# Substitutions at an antibody interface with a MaoC-like domain-containing protein

The target is a MaoC-like domain-containing protein: MNNENRIASDIGYSDIKVGAVYSFEKEFSQKDVMDFAKLTGDFSPLHVDEEFGKKSRFKRNVIHGMLAASLFSTLVGMYCPGKKCIYLSQTLKFRKPIFPGDRLLVKGTVISKSESIRVVTIKTEILVKDIVVTEGEAKAMVTEDE

The starting antibody Fv, with each chain numbered sequentially: VH: QVQLQESGPGLVKPSETLSLTCTVSGFSIKKDLWHWVRQAPGKGLEWLGVINDKGDTGYNTPFTSRLTISVDTSKNQFSLKLSSVTAADTAVYYCARKTSYGLTHWGQGTLVTVSS VL: EIVLTQSPDFQSVTPKEKVTITCRASQSVSALLHWYQQKPDQSPKLLIKHISTPASGIPSRFSGSGSGTDFTLTINSLEAEDAATYYCQQDYGSHITFGQGTKLEIK

The predicted pose of the binder on its target:
Amino acid sequence: MNNENRIASDIGYSDIKVGAVYSFEKEFSQKDVMDFAKLTGDFSPLHVDEEFGKKSRFKRNVIHGMLAASLFSTLVGMYCPGKKCIYLSQTLKFRKPIFPGDRLLVKGTVISKSESIRVVTIKTEILVKDIVVTEGEAKAMVTEDE
Amino acid sequence: QVQLQESGPGLVKPSETLSLTCTVSGFSIKKDLWHWVRQAPGKGLEWLGVINDKGDTGYNTPFTSRLTISVDTSKNQFSLKLSSVTAADTAVYYCARKTSYGLTHWGQGTLVTVSS
Amino acid sequence: EIVLTQSPDFQSVTPKEKVTITCRASQSVSALLHWYQQKPDQSPKLLIKHISTPASGIPSRFSGSGSGTDFTLTINSLEAEDAATYYCQQDYGSHITFGQGTKLEIK
């Protein structure tokens, strides 16, 4: 699936299989961080003040954890389940900092399905240099028949 | 460390059911996903399917009518049944653990021969 | 189904030579392409994960590269112990598939 064309996948509930994996790669620049700050109002100095970042325990600015986690919305809405879903919940754990310029591998693995309510549970992860830096679980309802 | 061990009969008659169990030690089967892969003599690797700790499965398409994978979390085991076997089902059968990094842990494999 | 086609099927190689094995996918698999080494009478062993990252304990002579549909496993300065069959494996979508394998033998 190529989301460069901004076309969401069209997967029916019965075609979503336990163990299925979807992924894409992403990189955020410092400009992207500033745009997110402008959009959301989160101008915390750790993200946007170069001198504050240099004096921090990370020795540089870090991207917003929620900016990185927003990529799970892309995974759910564009890859699996895609266009036929309602995003119900997302748990998040921020394991390690992410810096501007890091190459992010975003992965979703279908770990369970609930037939009675047509809900899929997806293990969502972001990896940098093959280390899990952000993780959680998404729950999404599939809104169309197969 | 994490170890997987296949067990079951090494000889099965045509038209009968092949049955194998994978015993997991050193790690709880309630985490990660658990796979079966086979390899016919002199041939490549063929993925059969996957199961989670709740019994939800995903099967490779050619096997959906004949394959049943099951799990017993109290015994830390998962199992494979393949019905209506033929000589084409003769293979080494492997169980494997899939983590975020791929199929990272494999059993030693067990040869199952389908013969009269 | 995503088909993986490896090349070559078989190669007889001299120690210390550079060996290149290719894997072509019938459609994009993102970064979900892994390599396994299987020595005679042994289980497969994860060698390279996510195109290019060596698994724990893998010698530095092994490297992977590629993107999208075209991937390469490289062995820089082959060792005798590297005689094995090598498989690429894709992990995208609902089905895992393996390449047909590439067997390396020592001359």

All structures and binding outcomes here are predictions from modelled complexes, not measurements.

## Heavy-chain CDR-H2

The predicted outcome of heavy-chain Asn52Tyr is a large loss of binding relative to the starting design, which remains the current lead. Asn52 hydrogen-bonds to the backbone of target Ile111, whereas the tyrosine variant cannot be placed reliably on the target. A bulky ring probably cannot reproduce the short amide's bond in the space available.

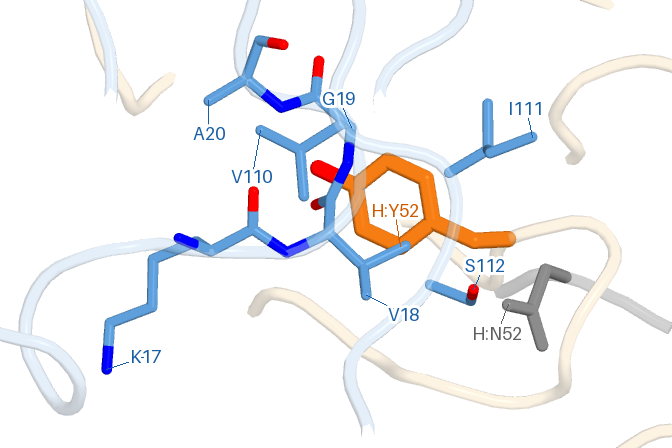
Heavy-chain Asn52Tyr laid onto the lead's pose, with the old side chain gray, the new one orange and target residues, including Val18 and Ile111, blue. These views use one predicted model apiece and draw its polar contacts as dashes; a bond that most other predictions lack is treated as absent in the text.

## The light-chain loops

For light-chain Asp91Lys, the model predicts severely impaired binding. Asp91, in CDR-L3, only grazes target Val21, and the variant has no dependable pose. So slight a contact does not explain the loss, although a longer side chain of opposite charge might disturb the loop.

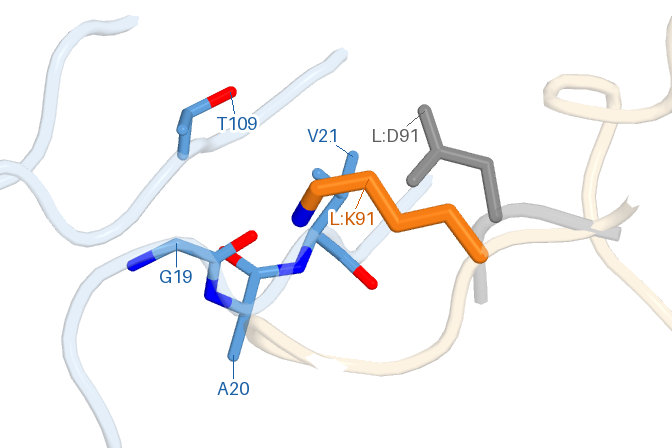
Light-chain Asp91Lys laid onto the lead's pose, near target Ala20, Val21 and Thr109.

Set against the current lead, light-chain Gly93Tyr is far inferior in predicted binding. Gly93 makes a backbone-to-backbone hydrogen bond with target Val21; with tyrosine, the binding arrangement is uncertain. Having no side chain may be what lets glycine bring the two backbones together.

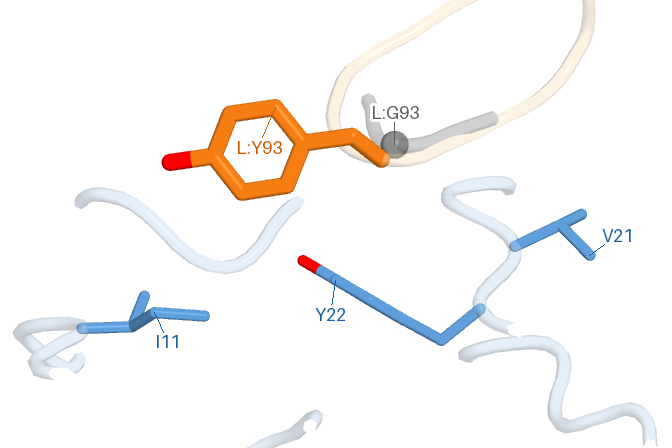
Light-chain Gly93Tyr with target Ile11, Val21 and Tyr22.

What light-chain Tyr92Arg does, basically, is reduce predicted binding. Tyr92 rests against target Tyr22, while the arginine's contacts cannot be assigned with confidence. A flexible, charged side chain is probably a poor replacement for a ring facing another ring.

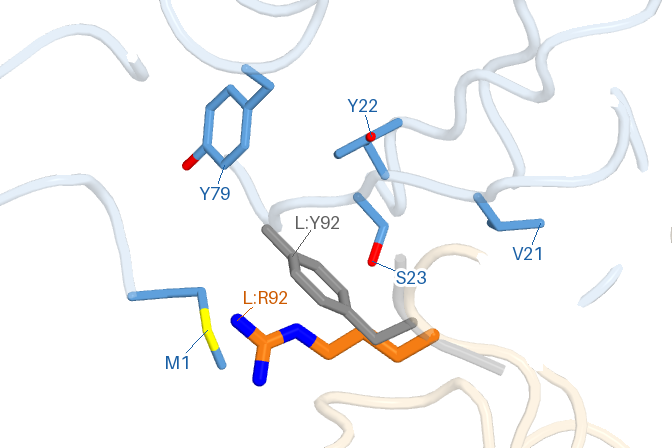
Light-chain Tyr92Arg with target Tyr22 and nearby Met1 and Tyr79.

With light-chain Ser30His in place, the target is predicted to be engaged less well than by the current lead. Ser30, in CDR-L1, hydrogen-bonds to both the backbone and side chain of target Ser23. The variant's pose is unresolved, but histidine may be too large for this close pairing.

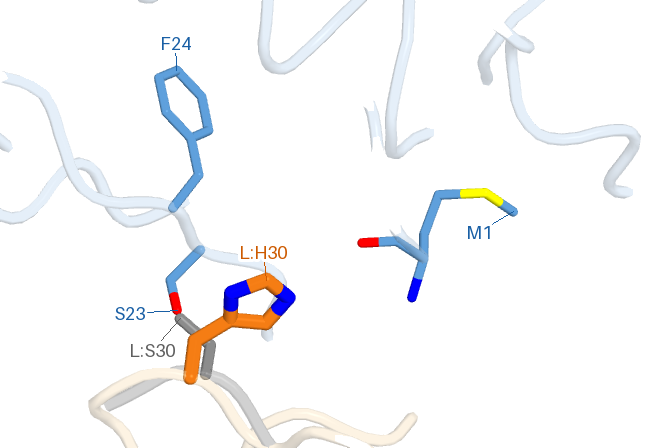
Light-chain Ser30His laid onto the lead's pose, beside target Met1, Ser23 and Phe24.

The computed outcome of light-chain Thr53Ile is a loss of binding. Thr53, in CDR-L2, lies against target Asp130, and no trustworthy complex emerges with isoleucine. The substitution removes a hydroxyl, and a purely hydrocarbon side chain may suit this charged neighbour poorly.

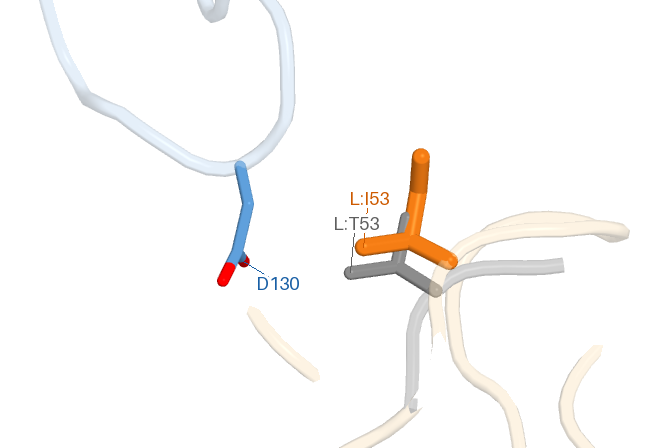
Light-chain Thr53Ile beside target Asp130.

For light-chain Tyr92Phe, the model indicates impaired binding. Phenylalanine keeps the ring that meets target Tyr22, yet the variant cannot be positioned reliably. Since arginine also loses ground here, both ring and hydroxyl may matter, though the contacts reveal no role for the hydroxyl.

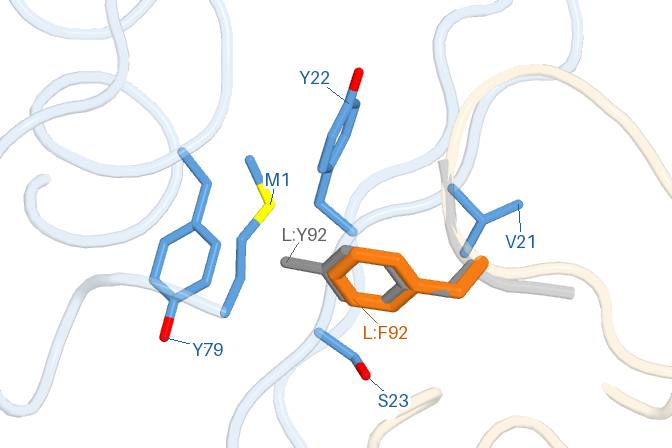
Light-chain Tyr92Phe with target Met1, Tyr22 and Tyr79.

Compared with the current lead, light-chain Gly93Phe is far inferior in modelled binding. The pose is too uncertain to tell whether the backbone bond to target Val21 survives. Rings with and without a hydroxyl fare badly, suggesting a need for glycine's small size or backbone freedom.

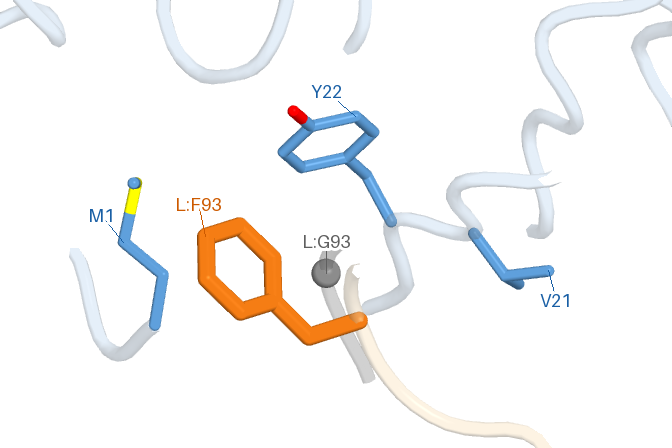
Light-chain Gly93Phe with target Met1, Val21 and Tyr22.

## Contacts along target Val18 to Ser23

In essence, heavy-chain Gly58Arg sharply reduces predicted binding. Gly58, in CDR-H2, just brushes target Val18, and the variant yields no convincing pose. Arginine may be too long for this spot, or its positive charge may be unwelcome near target Lys17.

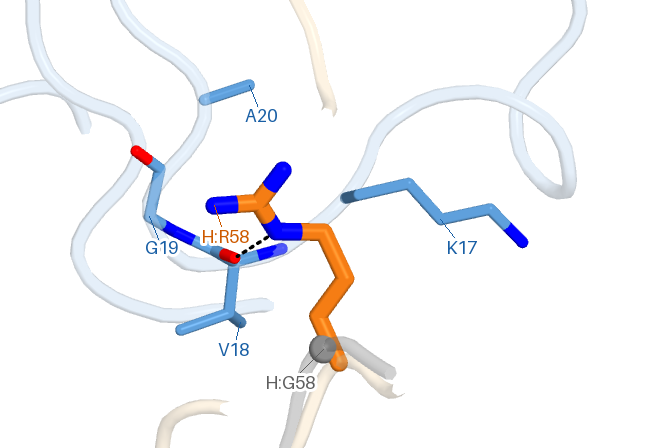
Heavy-chain Gly58Arg beside target Lys17 through Ala20.

With light-chain Leu32His in place, predicted engagement is far worse than for the current lead, still the starting design. Leu32, in CDR-L1, nestles against target Val21, Ser23 and Lys107; the histidine's placement is uncertain. A flat, polar ring probably fits this surface less well than leucine's branched hydrocarbon.

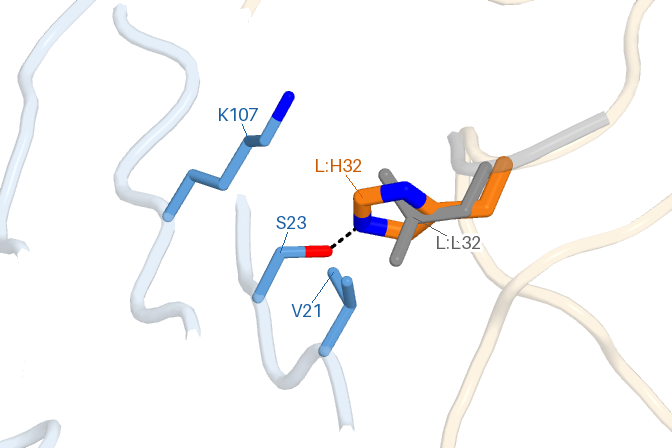
Light-chain Leu32His with target Val21, Ser23 and Lys107.

## Heavy-chain CDR-H3

The predicted outcome of heavy-chain Ser100Thr is a large improvement in binding, and this variant becomes the current lead. Ser100 hydrogen-bonds to target Glu125 and, through its own backbone, to target Lys107. Threonine keeps both bonds and adds packing against target Glu125 and Leu127. Its extra methyl group probably fills space over the target strand while the hydroxyl goes on serving its polar partner. Branching close to the backbone may also steady the loop.

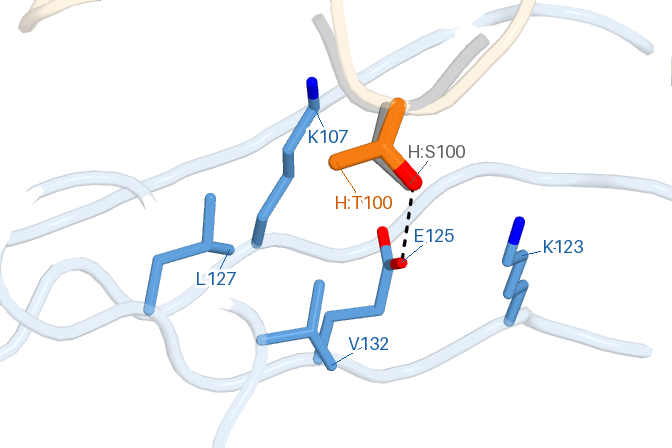
Heavy-chain Ser100Thr with target Lys107, Glu125 and Leu127.

## Light-chain CDR-L1 and heavy-chain CDR-H2

For light-chain Leu32His, now alongside heavy-chain Thr100, the model predicts impaired binding. Histidine retains leucine's packing against target Val21, Ser23 and Lys107 and adds a hydrogen bond to Ser23. Elsewhere, light-chain Lys49 gains packing against target Asp130, but light-chain His50 loses its hydrogen bond to target Lys107. That loss, or the cost of burying a polar ring, may outweigh the gains, and leucine stays.

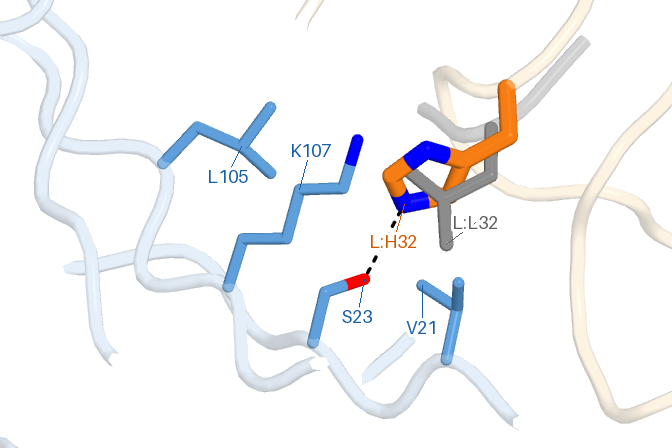
Light-chain Leu32His with target Val21, Ser23, Leu105 and Lys107.

Set against the current lead, heavy-chain Gly58Asn is superior in predicted binding and is carried forward with Thr100. Where glycine hardly reaches target Val18, asparagine hydrogen-bonds to that residue's backbone and leans on target Lys17. The contrast with arginine, tried in the starting design, suggests that this site suits a short, neutral amide better than a long, positive side chain.

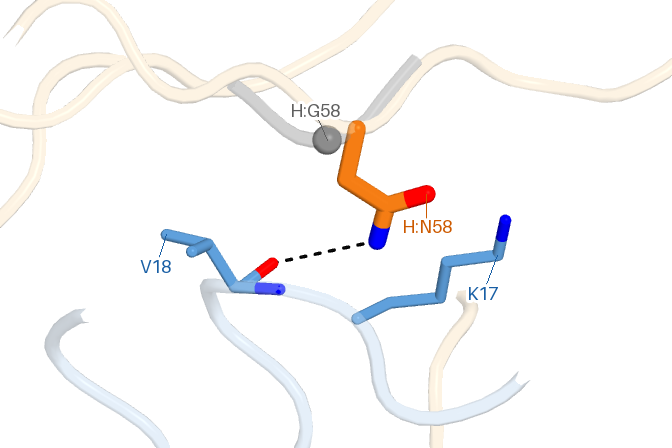
Heavy-chain Gly58Asn with target Lys17 and Val18.

What light-chain Ala31Pro does is reduce computed binding, so alanine stays. Both residues touch target Leu105. With proline, light-chain Lys49 gains packing against target Asp130, but light-chain Ser30 loses its hydrogen bond to target Ser23. Proline's constrained backbone may shift its neighbour out of position.

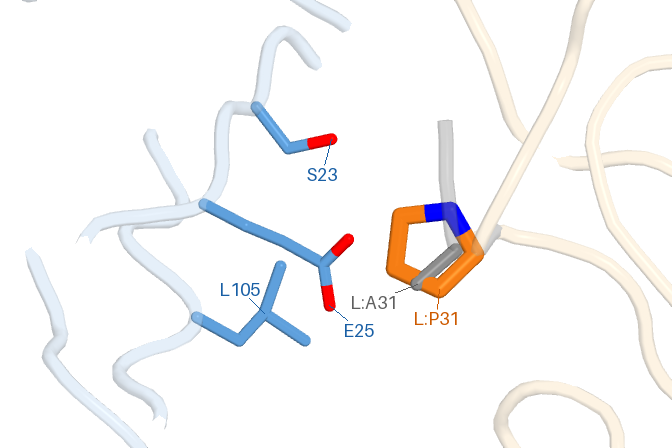
Light-chain Ala31Pro with target Ser23, Glu25 and Leu105.

With heavy-chain Asn52Tyr added to the current lead, the target is predicted to be engaged far less well. Here Asn52 sits against target Val18 as well as bonding to the backbone of target Ile111, and tyrosine again leaves the pose uncertain. The gains elsewhere apparently cannot compensate for losing this fit, and asparagine is kept.

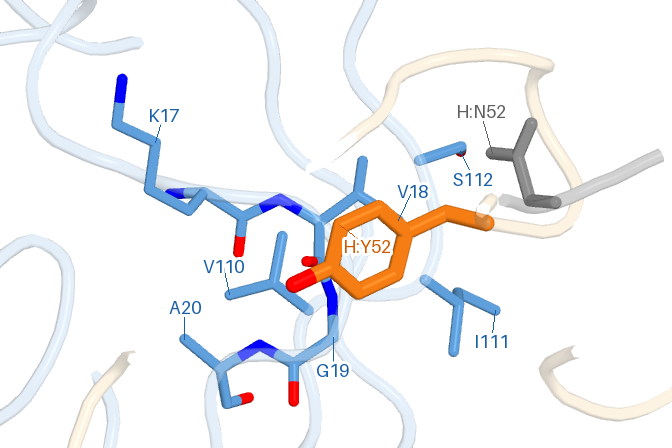
Heavy-chain Asn52Tyr laid onto the lead's pose, near target Val18, Val110 and Ile111.

## Light-chain CDR-L2

The computed outcome of light-chain Thr53Tyr is improved binding, making this variant the current lead. Tyrosine preserves threonine's contact with target Asp130 and extends to target Lys129. Its ring plausibly offers a broad surface to the lysine's hydrocarbon stem. Unlike isoleucine, which was tried in the starting design, it combines longer reach with a polar hydroxyl, which may suit this charged loop.

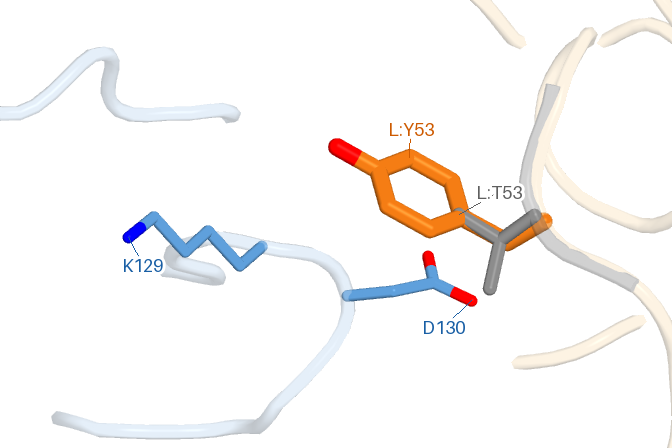
Light-chain Thr53Tyr with target Lys129 and Asp130.

## The whole interface

The best design overall combines heavy-chain Gly58Asn and Ser100Thr with light-chain Thr53Tyr. Its predicted binding is far better than that of the starting design, and its interface is modelled with confidence.

Its sequence is: VH: QVQLQESGPGLVKPSETLSLTCTVSGFSIKKDLWHWVRQAPGKGLEWLGVINDKGDTNYNTPFTSRLTISVDTSKNQFSLKLSSVTAADTAVYYCARKTTYGLTHWGQGTLVTVSS VL: EIVLTQSPDFQSVTPKEKVTITCRASQSVSALLHWYQQKPDQSPKLLIKHISYPASGIPSRFSGSGSGTDFTLTINSLEAEDAATYYCQQDYGSHITFGQGTKLEIK

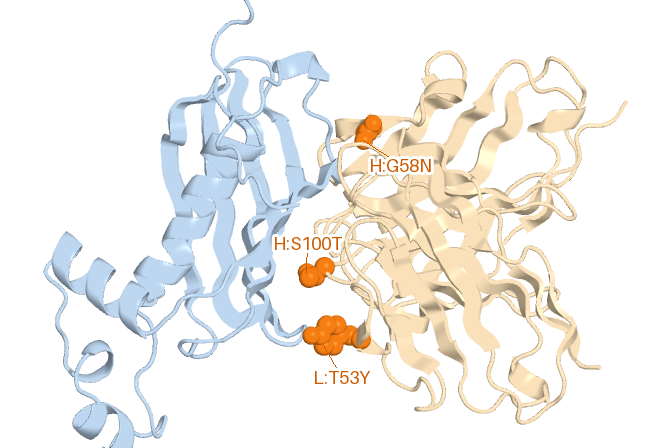
The final complex, with the target pale blue, the binder pale orange and the side chains that differ from the start as orange spheres.

On the heavy chain, the predictions favor compact polar side chains that both hydrogen-bond and pack. Thr100 does this at target Lys107, Glu125 and Leu127, while Asn52 and Asn58 reach the backbones of target Ile111 and Val18, respectively. Heavy-chain Asp56 meets target Val18, and heavy-chain Tyr101 meets target Leu127 and Asp130, though no variant tests either.

On the light chain, they favor a small hydroxyl at position 30 for target Ser23, alanine at 31 against target Leu105, and nonpolar leucine at 32 over target Val21 and Lys107. Tyrosine is preferred at 53, beside target Lys129 and Asp130, and at 92, against target Tyr22, with glycine at 93 pairing with the target backbone. Light-chain Lys49 forms a salt bridge with target Asp130, and light-chain His50 hydrogen-bonds to target Lys107 and Asp130; neither is varied.

The predictions argue against aromatic bulk at heavy-chain 52 or light-chain 93, and against long, positive side chains at heavy-chain 58 or light-chain 91 and 92. In the light chain they also disfavor histidine at 30 or 32, proline at 31, isoleucine at 53 and phenylalanine at 92. The substitutions they favor keep a residue's existing partners and add packing beside them without costing a neighbour its hydrogen bond.